Engineer: The target is a bacterial glutaredoxin-like protein of the YruB family: MEKVVVYSSDTCPYCVAAKDFLKENKVDFVEKNVTTDTEARNELIEKGYRGVPVIVVGDEEIVGFDKPRLESLLNL

The starting binder is an antibody Fv: VH: QVQLQESGPGLVKPSQTLSLTCSFSGFSLSTNLVGIGWIRQPSGKGLEWLAHIASPDYKYYNPSLKSRLTISKDTSKNQVSLKITSVTAADTAVYFCAHINYFSNHFEYWGQGTLVTVSS VL: DIQMTQSTSSLSASVGDRVTITCRASQSVLDDLNWYQQKPGKAVKLLIYYADELQSGVPSRFSGSGSGTDYTLTISSLQQEDFATYFCQQANKLPLTFGQGTKLEIK

Here is the predicted structure of the unmutated complex.
Amino acid sequence: MEKVVVYSSDTCPYCVAAKDFLKENKVDFVEKNVTTDTEARNELIEKGYRGVPVIVVGDEEIVGFDKPRLESLLNL
Amino acid sequence: QVQLQESGPGLVKPSQTLSLTCSFSGFSLSTNLVGIGWIRQPSGKGLEWLAHIASPDYKYYNPSLKSRLTISKDTSKNQVSLKITSVTAADTAVYFCAHINYFSNHFEYWGQGTLVTVSS
Amino acid sequence: DIQMTQSTSSLSASVGDRVTITCRASQSVLDDLNWYQQKPGKAVKLLIYYADELQSGVPSRFSGSGSGTDYTLTISSLQQEDFATYFCQQANKLPLTFGQGTKLEIK
Repeated sequence: MEKVVVYSSDTCPYCVAAKDFLKENKVDFVEKNVTTDTEARNELIEKGYRGVPVIVVGDEEIVGFDKPRLESLLNL
Repeated sequence: QVQLQESGPGLVKPSQTLSLTCSFSGFSLSTNLVGIGWIRQPSGKGLEWLAHIASPDYKYYNPSLKSRLTISKDTSKNQVSLKITSVTAADTAVYFCAHINYFSNHFEYWGQGTLVTVSS
Repeated sequence: DIQMTQSTSSLSASVGDRVTITCRASQSVLDDLNWYQQKPGKAVKLLIYYADELQSGVPSRFSGSGSGTDYTLTISSLQQEDFATYFCQQANKLPLTFGQGTKLEIK
């Protein structure tokens, strides 16, 4: 199973949607919440991103909640 | 280039429904990471967030007005509408729509605003 | 709700001055703090997001700092076009809330 990381914030509707999708499909993930975790924020900025969610599946980084791409990468 | 423009009735009588439309270009609500929010400003006063809407259909309302607010979108027309029911003089304000970026819920680009006066 | 307070409602300054505008939140907003500029008859302009990130196209004389409950917007050398009203806004919790504004006027 590919490691899944979700960079998120507490008030982001797409972050809620992405996490709900992963939970519904029983996909384990690590949440890095930029609202509560300054290191997570800095990691995201160093990667060159200025938005959430960013979803990392193995070596792939997905900007936003791209459901078709997530389904493909996760074989769902 | 992102552009937003509000349109509204100018004058509304008390107890009626206020309807506002935000027409925008330079982005689409069918893509993620963006949304449209509504903010108002009574004359000489501060800014009050009213609501925002994002794709696919996530809607958030200021709880203080939630029972009177309805936000909706027409993605094919690049428009977002806001309705406020049962208006009073307290609803007199300049109404702005703004492009919201969900990195920190900031309002990246704003319209010029449209004045709505509630008066008999 | 998180209340945002800008303790100074009006501030007088001269071109070339270093200006500091403060914003206090009623509870920690964890750097989810944005700054806006408003001029009469103009669209509101985003200056700073996430406490210290400069929006594209905003002059580098603007900077943001602070943490927790206390945040600051600094204009390092005031220009004629910077006379405006400045608002802070927290995005840590809904409802999104704004400070009441600080009007920067020519001395």

Where does it sit?

Analyst: Calling its heavy and light chains HC and LC, and numbering each sequentially, all three HC loops gather around target P13 and Y14, on a helix. HC L33 and F103 cover a largely nonpolar patch around target V52, while the LC meets target T11, T36, R41 and R50. Both the structures and the effect of each mutation come from computational predictions, not measurements.

Engineer: What does HC Y102→H do?

Analyst: It gives a predicted loss. The CDR-H3 tyrosine rests against target P13 and Y14, and with histidine the model cannot place the antibody reliably. A smaller, more polar ring probably covers those target rings less well. The starting design remains the current lead.

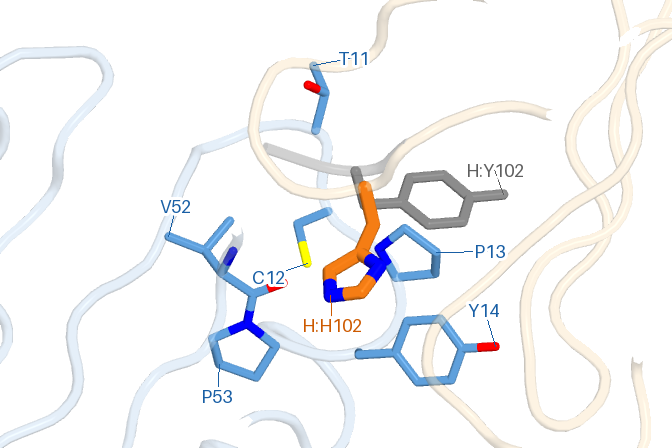
HC Y102→H is overlaid on the earlier pose near target P13 and Y14, with the old side chain gray, the new one orange and target residues blue. Each close-up shows one of several predicted models, with close polar atoms joined by dashes; the discussion ignores those that don't recur across predictions.

Engineer: And HC N32→W/Y60→W?

Analyst: Computed binding stays about level, so neither is kept. In CDR-H1, N32 touches target G64, and tryptophan extends that to target Y14, F65 and D66. In CDR-H2, either ring at position 60 meets target P13. The wider contact brings no evident net benefit.

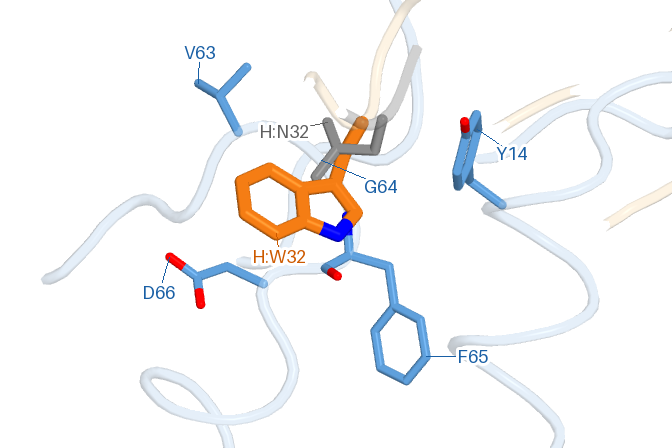
HC N32→W is shown beside target Y14, G64, F65 and D66.

Engineer: What about HC L33→G/LC L96→W?

Analyst: The predicted effect is neutral, and the current lead stands. Glycine gives up the CDR-H1 leucine's contacts with target V52 and V63, while the CDR-L3 tryptophan newly reaches target T11. HC F103 picks up target V63, and LC D32 replaces LC D31 in a salt bridge to target R41. Gains and losses may cancel, but this step cannot separate them.

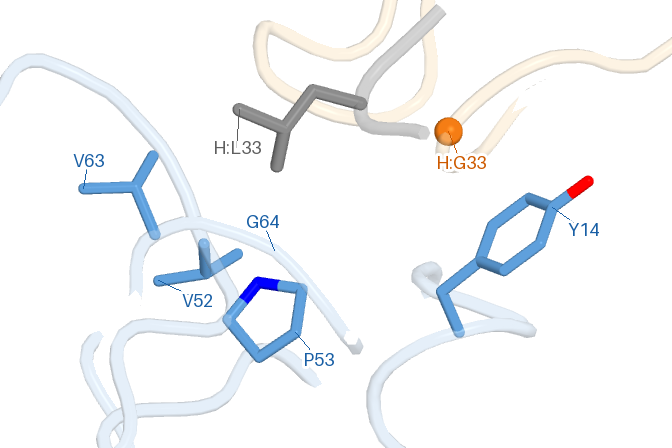
HC L33→G appears with target Y14, V52 and V63.

Engineer: How does HC N101→Y/F103→Y fare?

Analyst: It is expected to reduce affinity and is dropped. In CDR-H3, N101 only grazes target R50, whereas F103 lies against target L44, I45, R50, G51 and V52. The variant has no dependable placement. A hydroxyl may be costly in that greasy patch, or the added bulk at HC 101 may disturb the loop.

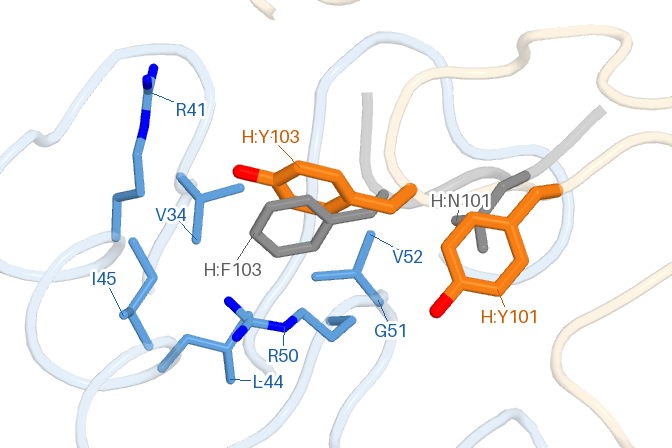
HC N101→Y/F103→Y is shown with target L44, I45, R50 and V52.

Engineer: What happens with LC D52→E?

Analyst: Predicted affinity hardly moves, so aspartate stays. It has no consistent target contact, while the longer glutamate in CDR-L2 forms a salt bridge with target R50, as does neighboring LC E53. Such charge pairs may only just repay the cost of shedding water.

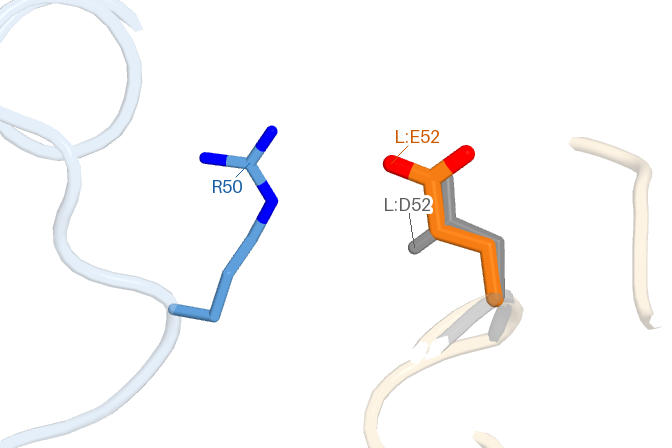
LC D52→E is shown by target R50, with the old binder overlaid on the new pose.

Engineer: And HC L33→G/LC E53→D?

Analyst: Computed binding goes down, and the pair is discarded. It removes the leucine lying against target V52 and V63 and shortens a glutamate that brushes target I45 and R50. The resulting pose is too uncertain to read. The same glycine is tolerated alongside LC L96→W, so it cannot simply take the blame.

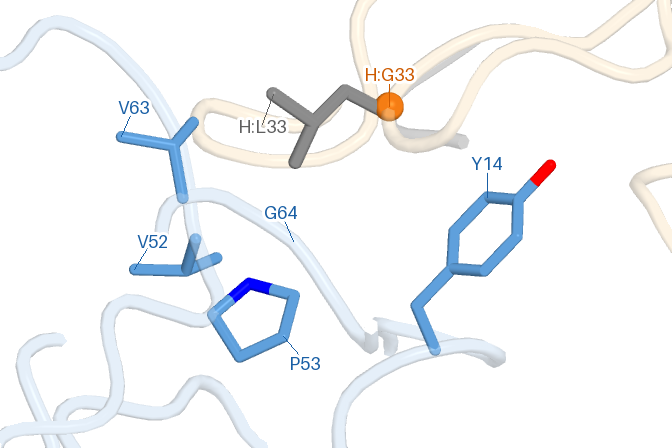
HC L33→G is overlaid on the earlier pose near target Y14, V52 and V63.

Engineer: What comes of HC Y58→W/Y102→V?

Analyst: The predicted effect is negative, so both tyrosines stay. HC Y58 in CDR-H2 lies along target P13 and A17, and HC Y102 covers target P13 and Y14. No trustworthy arrangement emerges for the variant. Valine may be too short to replace a ring, though the bulkier tryptophan could also contribute.

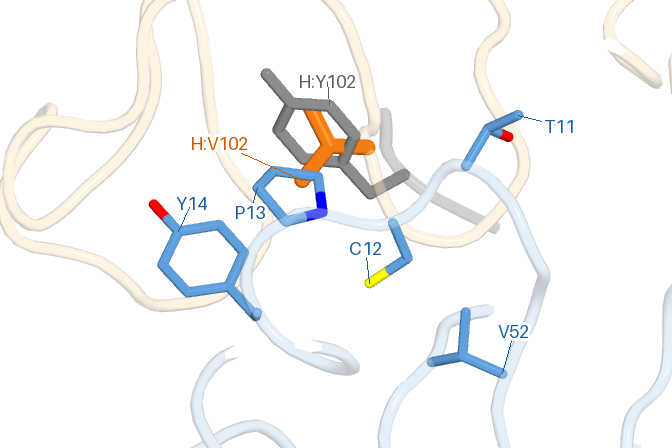
HC Y102→V is superimposed on the earlier pose beside target P13 and Y14.

Engineer: How about HC S55→F?

Analyst: No real change in affinity is expected, and serine is retained. Both residues hydrogen-bond to target Y14 through the CDR-H2 backbone, although phenylalanine loses the serine's packing there. A bond made by the backbone can survive a side-chain swap, which may explain the tolerance.

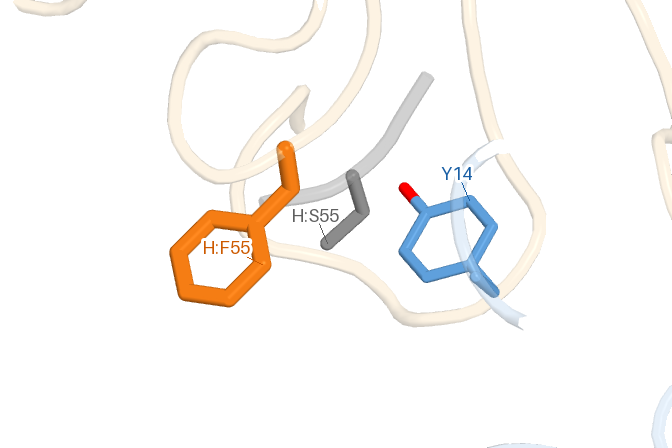
HC S55→F is shown next to target Y14.

Engineer: What does HC L33→G/LC L30→F give?

Analyst: A predicted loss, leaving the current lead in place. LC L30 in CDR-L1 normally touches target T36, and HC L33 meets target V52 and V63. The variant's contacts cannot be assigned with confidence. Lost packing, a looser HC loop or crowding by the new ring are all plausible.

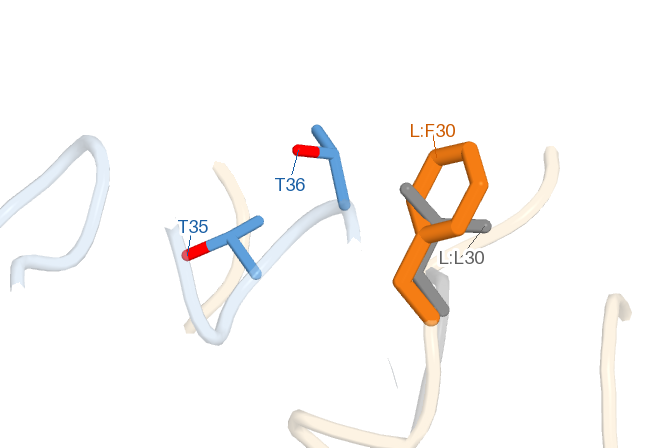
LC L30→F is overlaid on the earlier pose near target T35 and T36.

Engineer: And HC A54→L/Y102→V?

Analyst: This pair is expected to reduce affinity and is set aside. Both original residues contact target P13 and Y14, and the variant settles into no clear pose. Leucine may overfill the alanine's space in CDR-H2. Still, both pairs containing HC Y102→V and the lone histidine swap fare poorly, suggesting that position 102 needs a sizable hydrophobic ring.

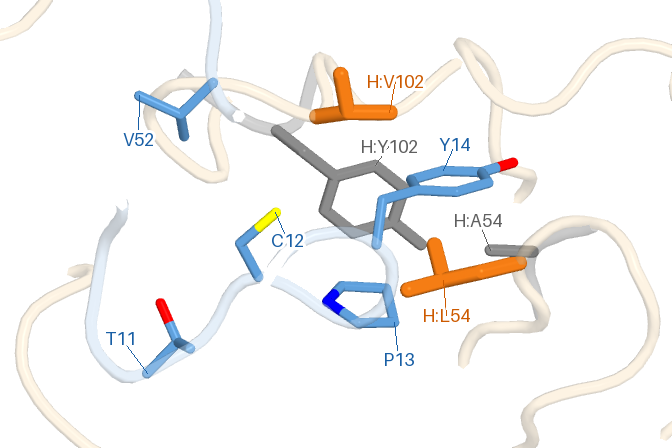
HC A54→L/Y102→V is placed on the earlier pose beside target C12, P13 and Y14.

Engineer: What is the effect of HC S104→H?

Analyst: It brings a large predicted gain and becomes the current lead. Serine has no stable target contact, and histidine only skims target R50, so direct contact explains little. Elsewhere, HC F103 leaves target R50 and gains a backbone-to-backbone hydrogen bond with target V52. HC L33 now meets target Y14, and HC Y58 hydrogen-bonds to target D20. Histidine may favor a CDR-H3 shape that seats the antibody better.

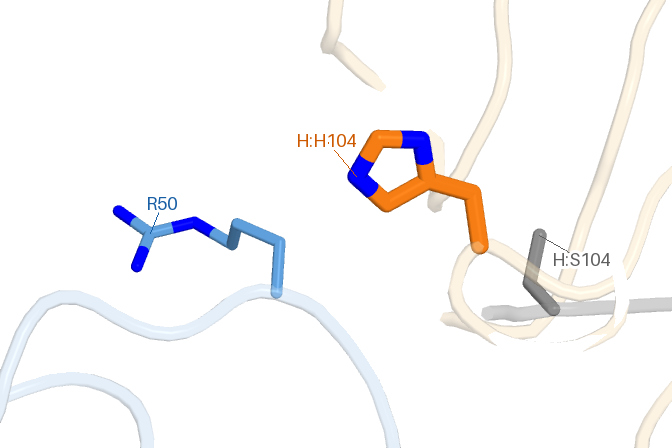
HC S104→H is shown by target R50, with the old binder superimposed on the new pose.

Engineer: From there, what about HC P56→V/F103→S?

Analyst: Computed binding goes down sharply, and neither is kept. In the current lead, HC F103 nestles among target Y49, G51, V52, V54 and V63. Serine scarcely reaches that patch, and the backbone bond disappears. Valine in CDR-H2 keeps the proline's contact with target Y14 and adds A17, making the missing phenyl ring the likelier cause, though it is not isolated.

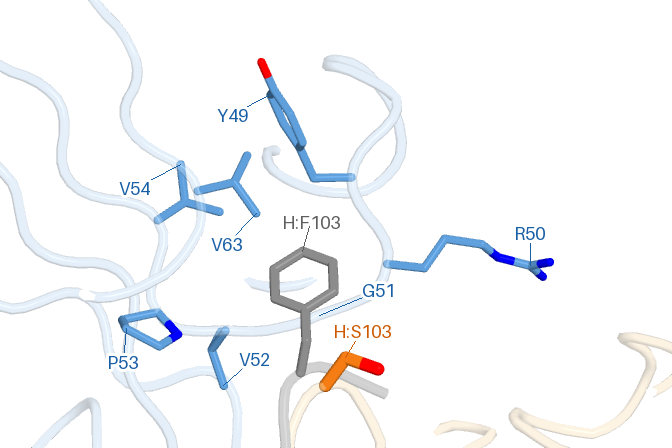
HC F103→S appears among target Y49, G51, V52, V54 and V63.

Engineer: And HC P56→G/Y58→P?

Analyst: The predicted effect is strongly negative, so the current lead holds. Glycine loses the contact with target Y14. Proline at HC 58 still touches target P13 but forfeits the tyrosine's contacts with V16 and A17 and its hydrogen bond to D20. Together they cover less of the target helix, and moving a proline may also reshape CDR-H2.

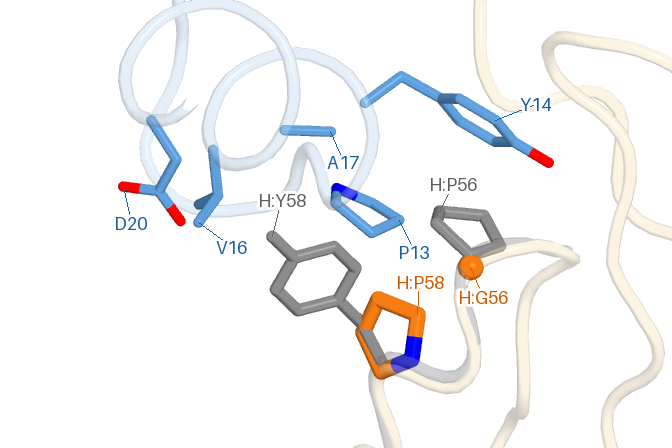
HC P56→G/Y58→P is shown along target P13, Y14, V16, A17 and D20.

Engineer: How does HC N32→Q/LC L30→D compare?

Analyst: It shows a predicted loss and is not adopted. Glutamine preserves the hydrogen bond that HC N32 now makes to the backbone of target F65. Aspartate keeps the backbone bond to target R41 and leans against that residue, but loses the leucine's contact with target T36. That loss may matter, though with LC D52 also gaining a salt bridge to target R50, the contacts give no clear explanation.

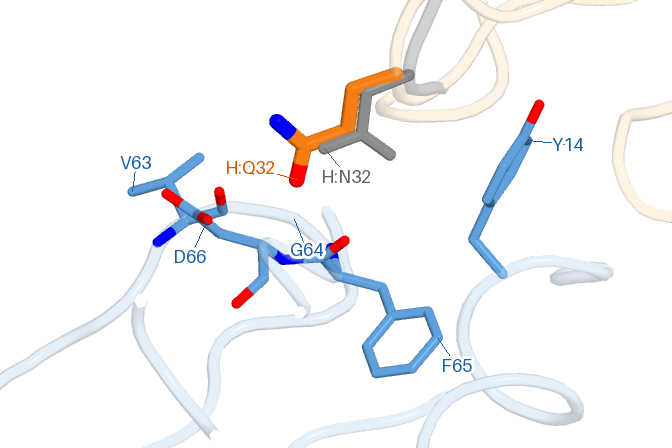
HC N32→Q is shown near target G64, F65 and D66.

Engineer: What follows from HC P56→I/Y102→F?

Analyst: Computed binding goes up greatly, making this the current lead. Isoleucine touches target P13 as well as Y14, where proline meets only Y14. Phenylalanine keeps the tyrosine's contacts with both while shedding the hydroxyl. HC S55 gains a hydrogen bond to target Y14 and HC H104 gains one to the backbone of target R50, although HC Y58 loses its bond to target D20. A more hydrophobic enclosure probably suits the two target rings, but neither mutation can be credited alone.

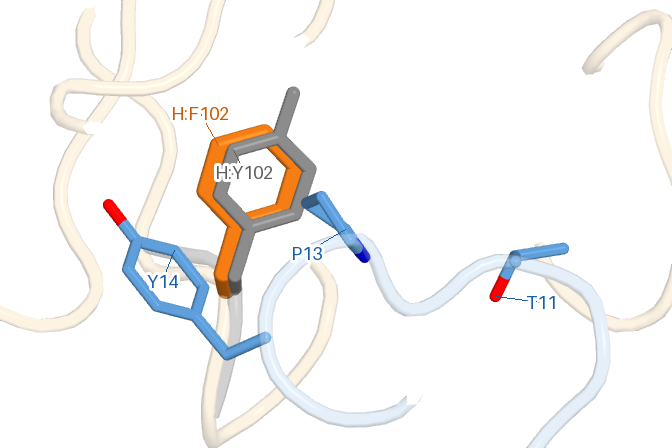
HC Y102→F is shown with target T11, P13 and Y14.

Engineer: And LC K93→R/L94→Y?

Analyst: The pair is expected to enhance affinity and is carried forward. These CDR-L3 positions keep their partners, target T35 for 93 and target T11 for 94. HC Y58 regains its bond to target D20, while HC I56 loses touch with target P13. The larger side chains may fit this polar edge better, but the contacts do not establish why, or which mutation matters.

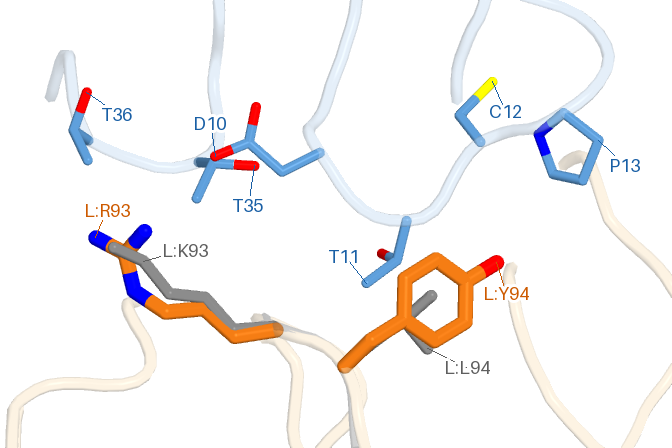
LC K93→R/L94→Y appears beside target D10, T11, T35 and T36.

Engineer: Which design comes out best overall?

Analyst: The one with HC P56→I/Y102→F/S104→H and LC K93→R/L94→Y, a large predicted gain over the start with a confidently modelled interface: VH: QVQLQESGPGLVKPSQTLSLTCSFSGFSLSTNLVGIGWIRQPSGKGLEWLAHIASIDYKYYNPSLKSRLTISKDTSKNQVSLKITSVTAADTAVYFCAHINFFHNHFEYWGQGTLVTVSS VL: DIQMTQSTSSLSASVGDRVTITCRASQSVLDDLNWYQQKPGKAVKLLIYYADELQSGVPSRFSGSGSGTDYTLTISSLQQEDFATYFCQQANRYPLTFGQGTKLEIK

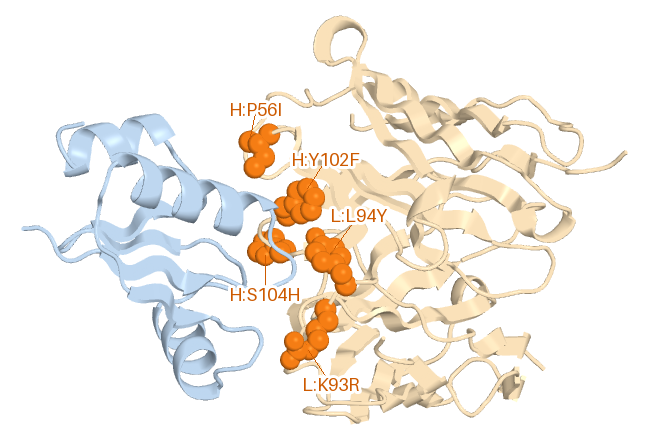
The whole final complex shows the target in pale blue and the binder in pale orange, with side chains that differ from the start as orange spheres.

Engineer: So what does this target want from a binder?

Analyst: The predictions favor two hydrophobic anchors. One encloses target P13 and Y14 with a nonpolar ring at HC 102, a small residue at HC 54 and an aliphatic one at HC 56, supported by backbone hydrogen bonds to Y14 and by HC Y58 along the helix. The other sets HC F103 against target V52, V54 and V63, with histidine next door at HC 104, the only mutation to give a predicted gain on its own.

Around them, the favored design pairs LC D31 with target R41 and LC E53 with target R50, and places LC L30, R93 and Y94 against target threonines. The predictions argue against histidine at HC 102 and, less directly because the mutations come in pairs, against stripping the rings from HC 58, 102 or 103, putting glycine at HC 33 or 56, or replacing LC L30. Extra bulk at HC 32, 55 or 60 and another salt bridge from LC 52 bring no computed benefit.